# Fitting a nanobody to a clostridial thioredoxin family protein

How can a binder cover oily side chains while satisfying the polar groups beside them? This site on a thioredoxin family protein from Clostridium mixes hydrophobic residues with hydroxyls, charges and loop backbone. Burying the first kind is generally favorable, but the others need partners to replace the water they lose.

Target sequence: MNNESLEEILHSIKDNKLSLILASTKNCGVCTSIEPRVEYLVNKYPNINYKHIFIDSMIKASGEFTIFTVPTIIMFAQGKEVHRESRFIDFENLEFEISRWYDYLFN

Starting nanobody (VHH) sequence: EVQLVESGGGLVQPGRSLTLSCAASGFAVSDFNVGWYRQAPGKQRELVAAIIDGQPLYADSVKGRFTISRDNAKNSIYLQMNSLRPEDTALYYCAAYDPETGVMYWGQGTQVTVSS

Predicted complex (target, then binder):
Amino acid sequence: MNNESLEEILHSIKDNKLSLILASTKNCGVCTSIEPRVEYLVNKYPNINYKHIFIDSMIKASGEFTIFTVPTIIMFAQGKEVHRESRFIDFENLEFEISRWYDYLFN
Amino acid sequence: EVQLVESGGGLVQPGRSLTLSCAASGFAVSDFNVGWYRQAPGKQRELVAAIIDGQPLYADSVKGRFTISRDNAKNSIYLQMNSLRPEDTALYYCAAYDPETGVMYWGQGTQVTVSS
């Protein structure tokens, strides 16, 4: 559950070395089904800044991040977008990208 | 080849209505996710309404007043704006997002001015 404003989310992305945004809508069955797997994956990386947002409750985030389909996962490294996946999340590739950036930024 | 052309803007009094139209070419509007952005002088561009995966979404500032729609036969996207306020004054852009390629296309914009 994310109660943060868009401004707070943007600030957190700039303040953290690695951030991952999962964007959903409340009526998206695929989003609901993958969300636990995304959480499980990010929990392996204790310093990742994870935000789960619902664009039907925060359309400004859709405009800001160019999120016009769900689910969408966006990774930011040092405040800059470095990876994006939409609709059909490739978890093998996602874990590879998380691991690669985490090792670079924290080790 | 993808083109979006907005029309229907103008000067209107507060409390009145306008319909913005966006004529699309080079793609079928049914295949893309579509939206309307606005940018007021001195402000950042903001998304005000979109149809994302068949679901219409609205900014809080326009909920209940604005309605986005599309007409597949005319290949057009509309924004019905009711109960207009001076703070709705902005340049309004039609936008289309291809979910297969991730590419976003923009129109040139149409000006809406709400003033006495």

All structures and binding changes here are computed predictions, not experimental observations. Numbering is sequential along each chain, without an antibody scheme. Every replacement is in the binder, and each variant is compared with the baseline, the best design so far.

## 1. I52Y + L57W

Problem: What happens when two aliphatic residues in CDR2, the second binding loop, become aromatic?

Solution: With I52Y + L57W, the modelled interface deteriorates sharply. In the baseline, binder I52 rests against target F68, and binder L57 against target I55, D56 and I59. The rings may crowd these surfaces, but the variant cannot be placed reliably, so its contacts are unknown. The starting design remains the baseline.

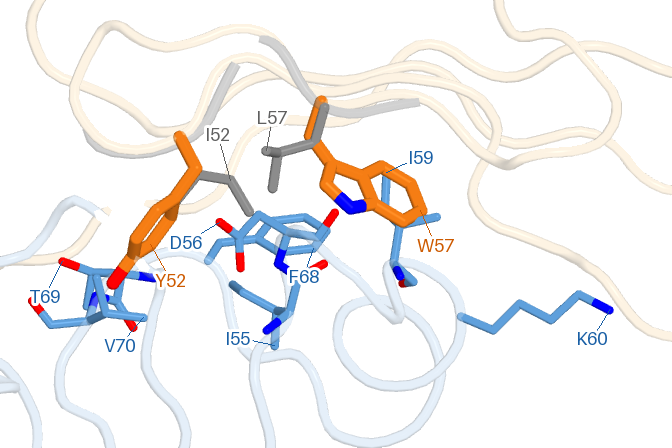
I52Y + L57W is overlaid on the baseline pose near target I55, D56, I59 and F68, with old side chains gray, new ones orange and target residues blue. Each close-up shows one of several predicted models, with close polar atoms joined by dashes; the text follows the consensus of the predictions, so the two can differ.

## 2. L57Y + M104I

Problem: How does tyrosine in CDR2 fare alongside isoleucine in CDR3?

Solution: L57Y + M104I is expected to hurt greatly and is dropped. Binder M104 originally touches target F68, while the variant has no dependable binding geometry. Branched isoleucine may follow that ring less easily than flexible methionine, or tyrosine may fit poorly beside target I55 and I59.

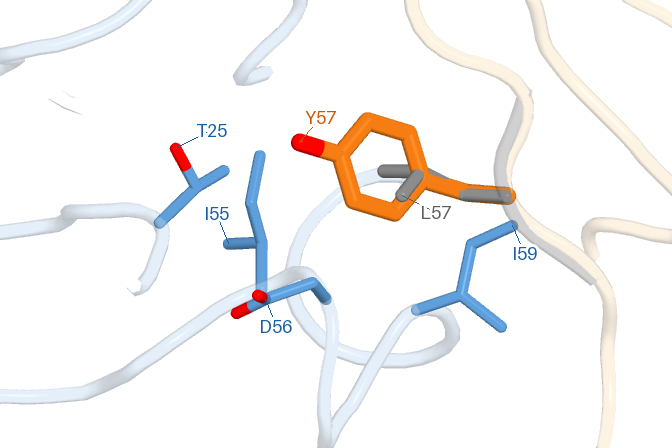
L57Y is overlaid on the baseline pose beside target I55, D56 and I59.

## 3. A59W

Problem: What follows when a small CDR2 alanine becomes tryptophan?

Solution: A59W makes the modelled interface much worse, so alanine stays. Binder A59 only grazes target I59, and with tryptophan no convincing complex emerges. Such light contact need not mean there is room for a large double ring.

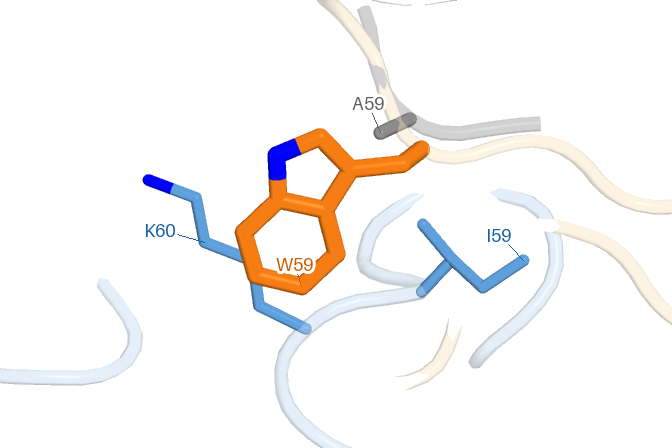
A59W is shown with target I59 and K60.

## 4. I52L + Y97F

Problem: What is the effect of moving a branch in CDR2 and removing a hydroxyl in CDR3?

Solution: The modelled interface deteriorates severely under I52L + Y97F, and neither is kept. Both original residues meet target F68, and binder Y97 also meets target T69. The variant's placement is uncertain, so either the altered shape or the missing hydroxyl could matter.

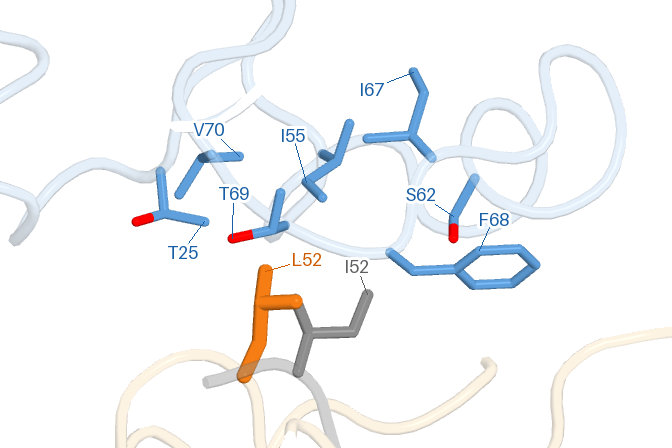
I52L appears among target I55, I67, F68 and T69.

## 5. A50Y + L57V

Problem: How does CDR2 respond when one side chain grows and another shrinks?

Solution: A50Y + L57V is expected to hurt badly and is set aside. Binder A50 has no consistent target contact, and the variant yields no trustworthy arrangement. Tyrosine might crowd its neighbors, while valine might fall short of the target patch that binder L57 covers.

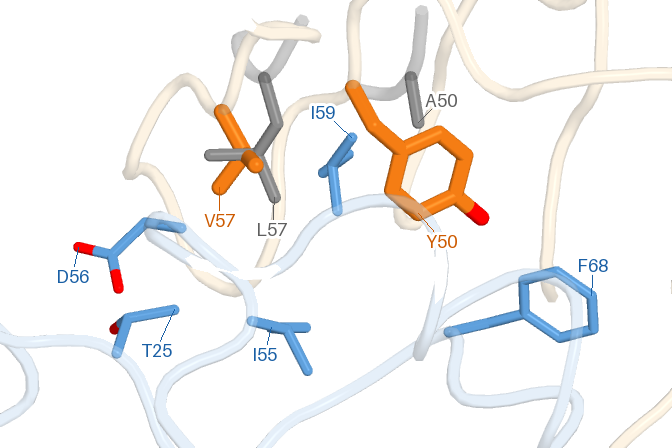
A50Y + L57V is drawn with target I55, D56, I59 and F68.

## 6. P99K

Problem: What does a flexible, positively charged side chain do in place of CDR3's proline?

Solution: P99K leaves the modelled interface essentially unchanged in quality. Binder P99 lies against target R87; lysine keeps that contact and reaches target T69. Repulsion between like charges may offset the added contact. The baseline retains proline.

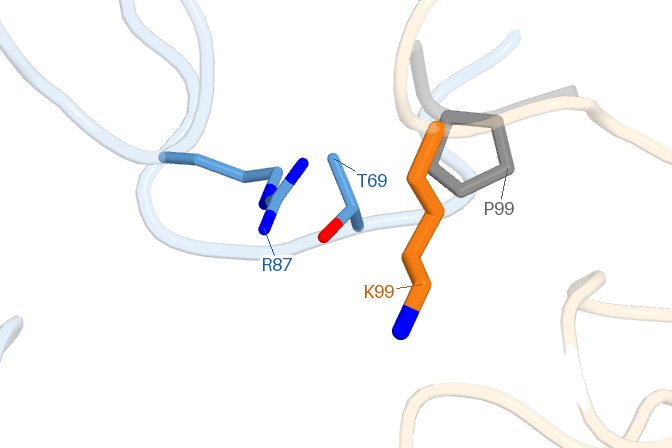
P99K is shown beside target T69 and R87.

## 7. P99Y

Problem: How does an uncharged aromatic ring fare at the same position?

Solution: P99Y is expected neither to help nor to hurt, and is not adopted. Tyrosine touches target T69 as well as R87. Binder I52 also reaches target T69, and binder D53 gains a salt bridge with target R87. These additions do not explain the level result.

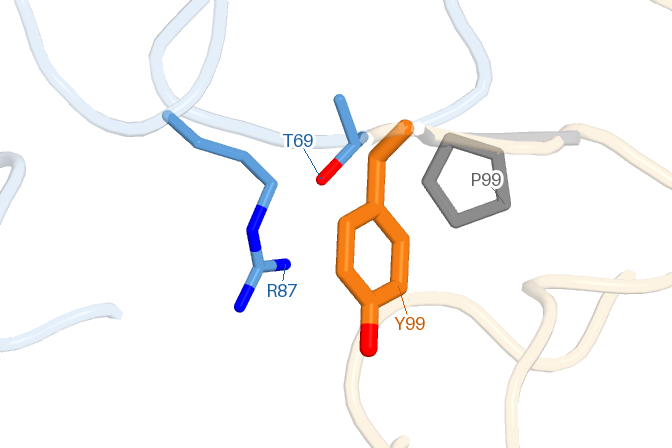
P99Y is shown beside target T69 and R87.

## 8. N33V + I52L

Problem: What if a polar CDR1 residue turns hydrophobic while CDR2 takes a leucine?

Solution: With N33V + I52L, the modelled interface deteriorates greatly, and the baseline stands. Both original residues touch target F68, and binder N33 hydrogen-bonds to its backbone. Valine's side chain cannot make that bond. However, the new geometry is unresolved, and I52L may share the blame.

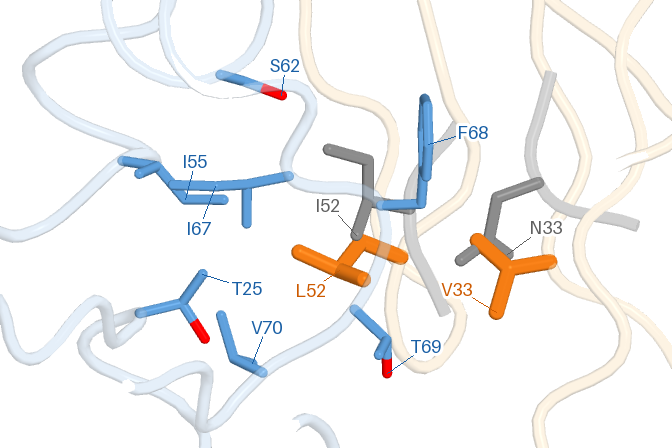
N33V + I52L appears with target I67, F68, T69 and V70.

## 9. Q55R + M104H

Problem: What comes of arginine in CDR2 together with histidine in CDR3?

Solution: Q55R + M104H is expected to hurt substantially and is discarded. Binder Q55 only brushes target T25, N27 and D56. Arginine could in principle pair with that aspartate, but no reliable complex supports this. Polar histidine may also suit target F68 less well than methionine does.

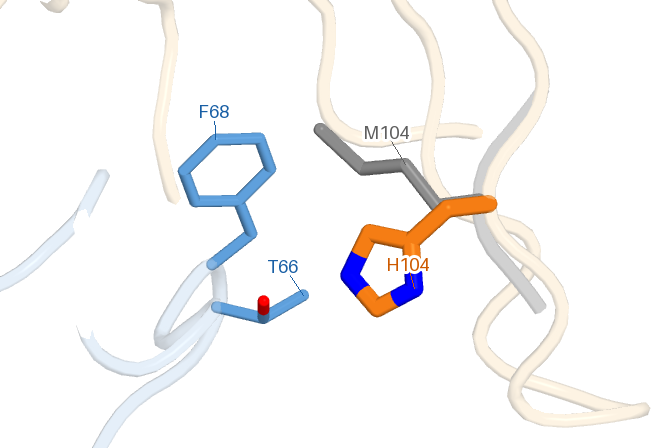
M104H is overlaid on the baseline pose near target T66 and F68.

## 10. I52Y

Problem: What does tyrosine at CDR2 position 52 do by itself?

Solution: I52Y alone makes the modelled interface deteriorate steeply, so isoleucine stays. The variant has no credible placement, suggesting that the space beside target F68 suits a compact hydrocarbon better than a long, hydroxyl-tipped ring. This could account for variant 1 without telling us anything about L57W.

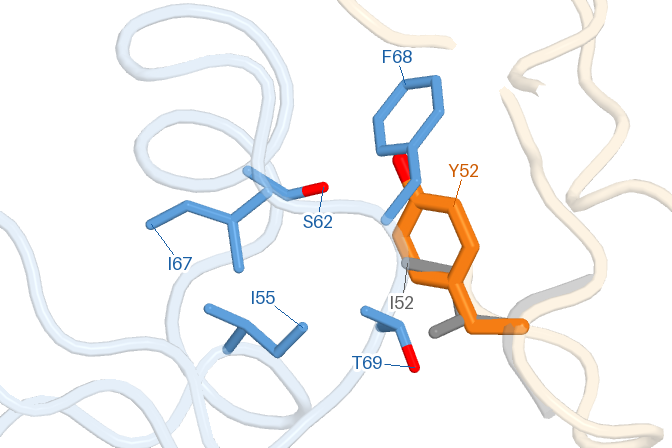
I52Y is overlaid on the baseline pose among target I55, I67, F68 and T69.

## 11. D53E + L57I

Problem: How do a longer acid and a leucine isomer perform in CDR2?

Solution: A large deterioration of the modelled interface follows D53E + L57I, which is not retained. Binder D53 originally hydrogen-bonds to target T69. Glutamate might overshoot that partner, or isoleucine might sit awkwardly against target I55 and I59; the variant's structure is too uncertain to tell.

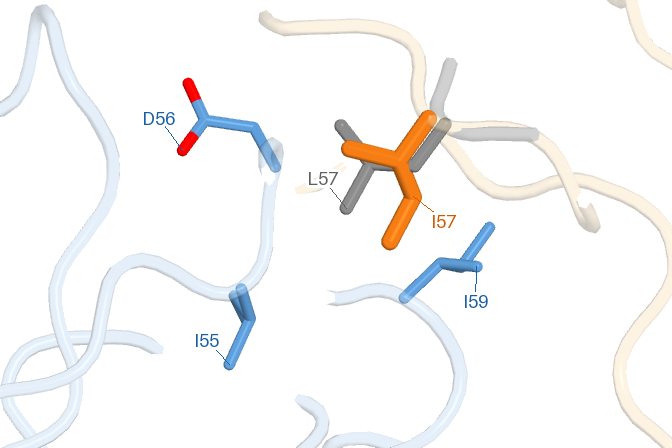
L57I is drawn with target I55, D56 and I59.

## 12. N33S

Problem: What happens when the CDR1 amide gives way to a shorter, hydroxyl-bearing side chain?

Solution: With N33S, the modelled interface improves. Serine preserves both the contact with target F68 and the hydrogen bond to its backbone, while binder I52 gains contact with target I55. The smaller residue may let the surfaces settle together more closely. This variant becomes the baseline.

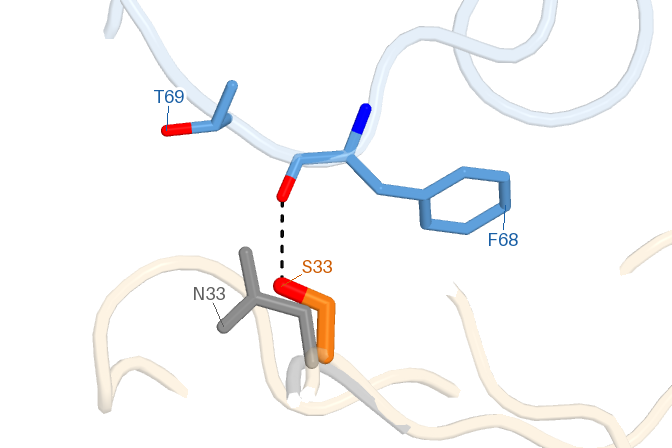
N33S is shown next to target F68 and T69.

## 13. S33L + P99D

Problem: What results from leucine in CDR1 and a negative charge in CDR3?

Solution: S33L + P99D is expected to hurt severely, and the N33S baseline stays. Leucine cannot reproduce serine's hydrogen bond to target F68. Aspartate might attract target R87, which proline touches, but no dependable arrangement emerges and the two effects cannot be separated.

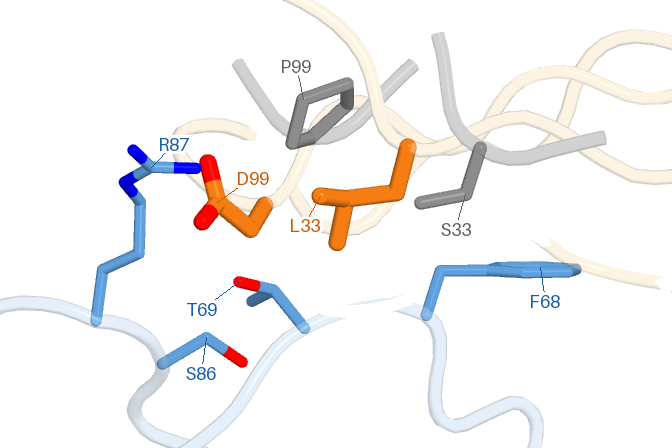
S33L + P99D appears with target F68, T69, S86 and R87.

## 14. P99K + V103E

Problem: How does CDR3 fare with a pair of opposite charges?

Solution: P99K + V103E is expected to help, and both join N33S in the baseline. Lysine touches target T69 where proline touched target R87. Neither valine nor glutamate at binder position 103 contacts the target consistently, so these contacts leave the gain unexplained. P99K alone was neutral on the earlier baseline, but V103E is never tested alone, so credit belongs to the pair.

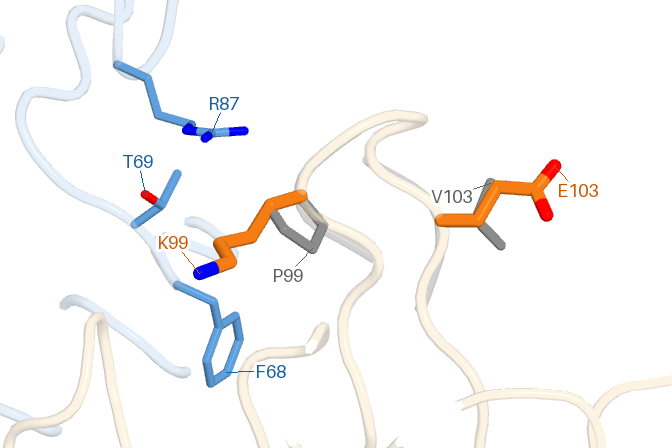
P99K + V103E is drawn with target F68, T69 and R87.

## 15. S33N

Problem: With CDR3 altered, what does restoring asparagine in CDR1 do?

Solution: Under S33N, the modelled interface deteriorates sharply, so serine stays. Asparagine keeps the hydrogen bond to the target F68 backbone but no longer nestles against that residue. Binder L47, I52 and D53 lose packing with target G63, I55 and T69, respectively, although binder Y97 gains contact with target T69. The longer side chain plausibly shifts the whole fit.

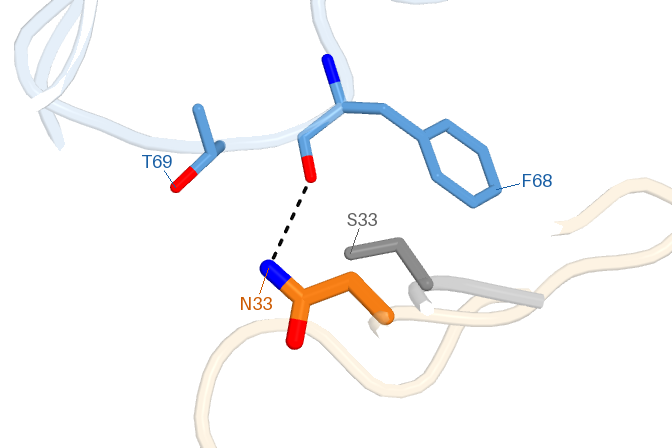
S33N is shown next to target F68 and T69.

## 16. L57Y + M104H

Problem: What do rings bearing polar groups do at these CDR2 and CDR3 positions?

Solution: L57Y + M104H is expected to hurt greatly and is not kept. Binder L57 covers target I55, D56 and I59, and binder M104 adjoins target F68. Rigid rings may match these surfaces poorly, but the new contacts cannot be established, and neither replacement is isolated.

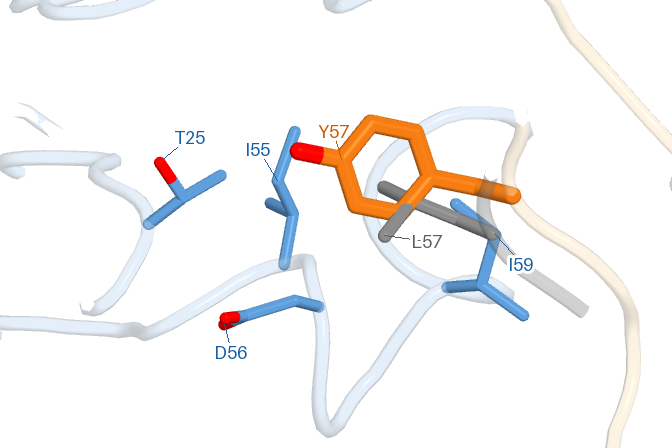
L57Y appears beside target T25, I55, D56 and I59.

## The resulting design

The best design overall is variant 14, carrying N33S + P99K + V103E. Its modelled interface is far better than the starting one, though confidence in the structure is moderate.

Final sequence: EVQLVESGGGLVQPGRSLTLSCAASGFAVSDFSVGWYRQAPGKQRELVAAIIDGQPLYADSVKGRFTISRDNAKNSIYLQMNSLRPEDTALYYCAAYDKETGEMYWGQGTQVTVSS

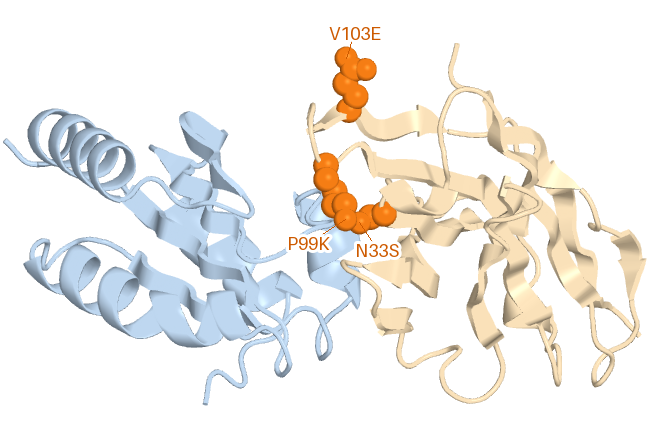
The whole final complex shows the target in pale blue and the binder in pale orange, with the N33S + P99K + V103E side chains as orange spheres.

## What this target wants from a binder

The predictions favor a close fit around target F68, supplied by aromatic Y37 and Y97 and nonpolar L47, I52 and M104 of the binder. At binder position 33, they prefer a small hydrogen-bonding serine facing the F68 backbone. Binder L57 and framework L47 extend the hydrophobic cover over target I59.

Polar contacts complete the modelled interface. Binder D53 hydrogen-bonds to target T69 and the V70 backbone, while binder E100 forms a salt bridge with target R87. Binder position 99 tolerates proline, tyrosine or lysine, with lysine favored in combination with E103.

The predictions argue against tyrosine at binder position 52, tryptophan at 59 and a return to asparagine at 33. Hydrophobic residues at 33 and replacements of binder L57 or M104 also fare poorly, though they are tested only in pairs. Overall, the favored binder keeps its hydrophobic contacts and meets the target backbone with a small polar side chain.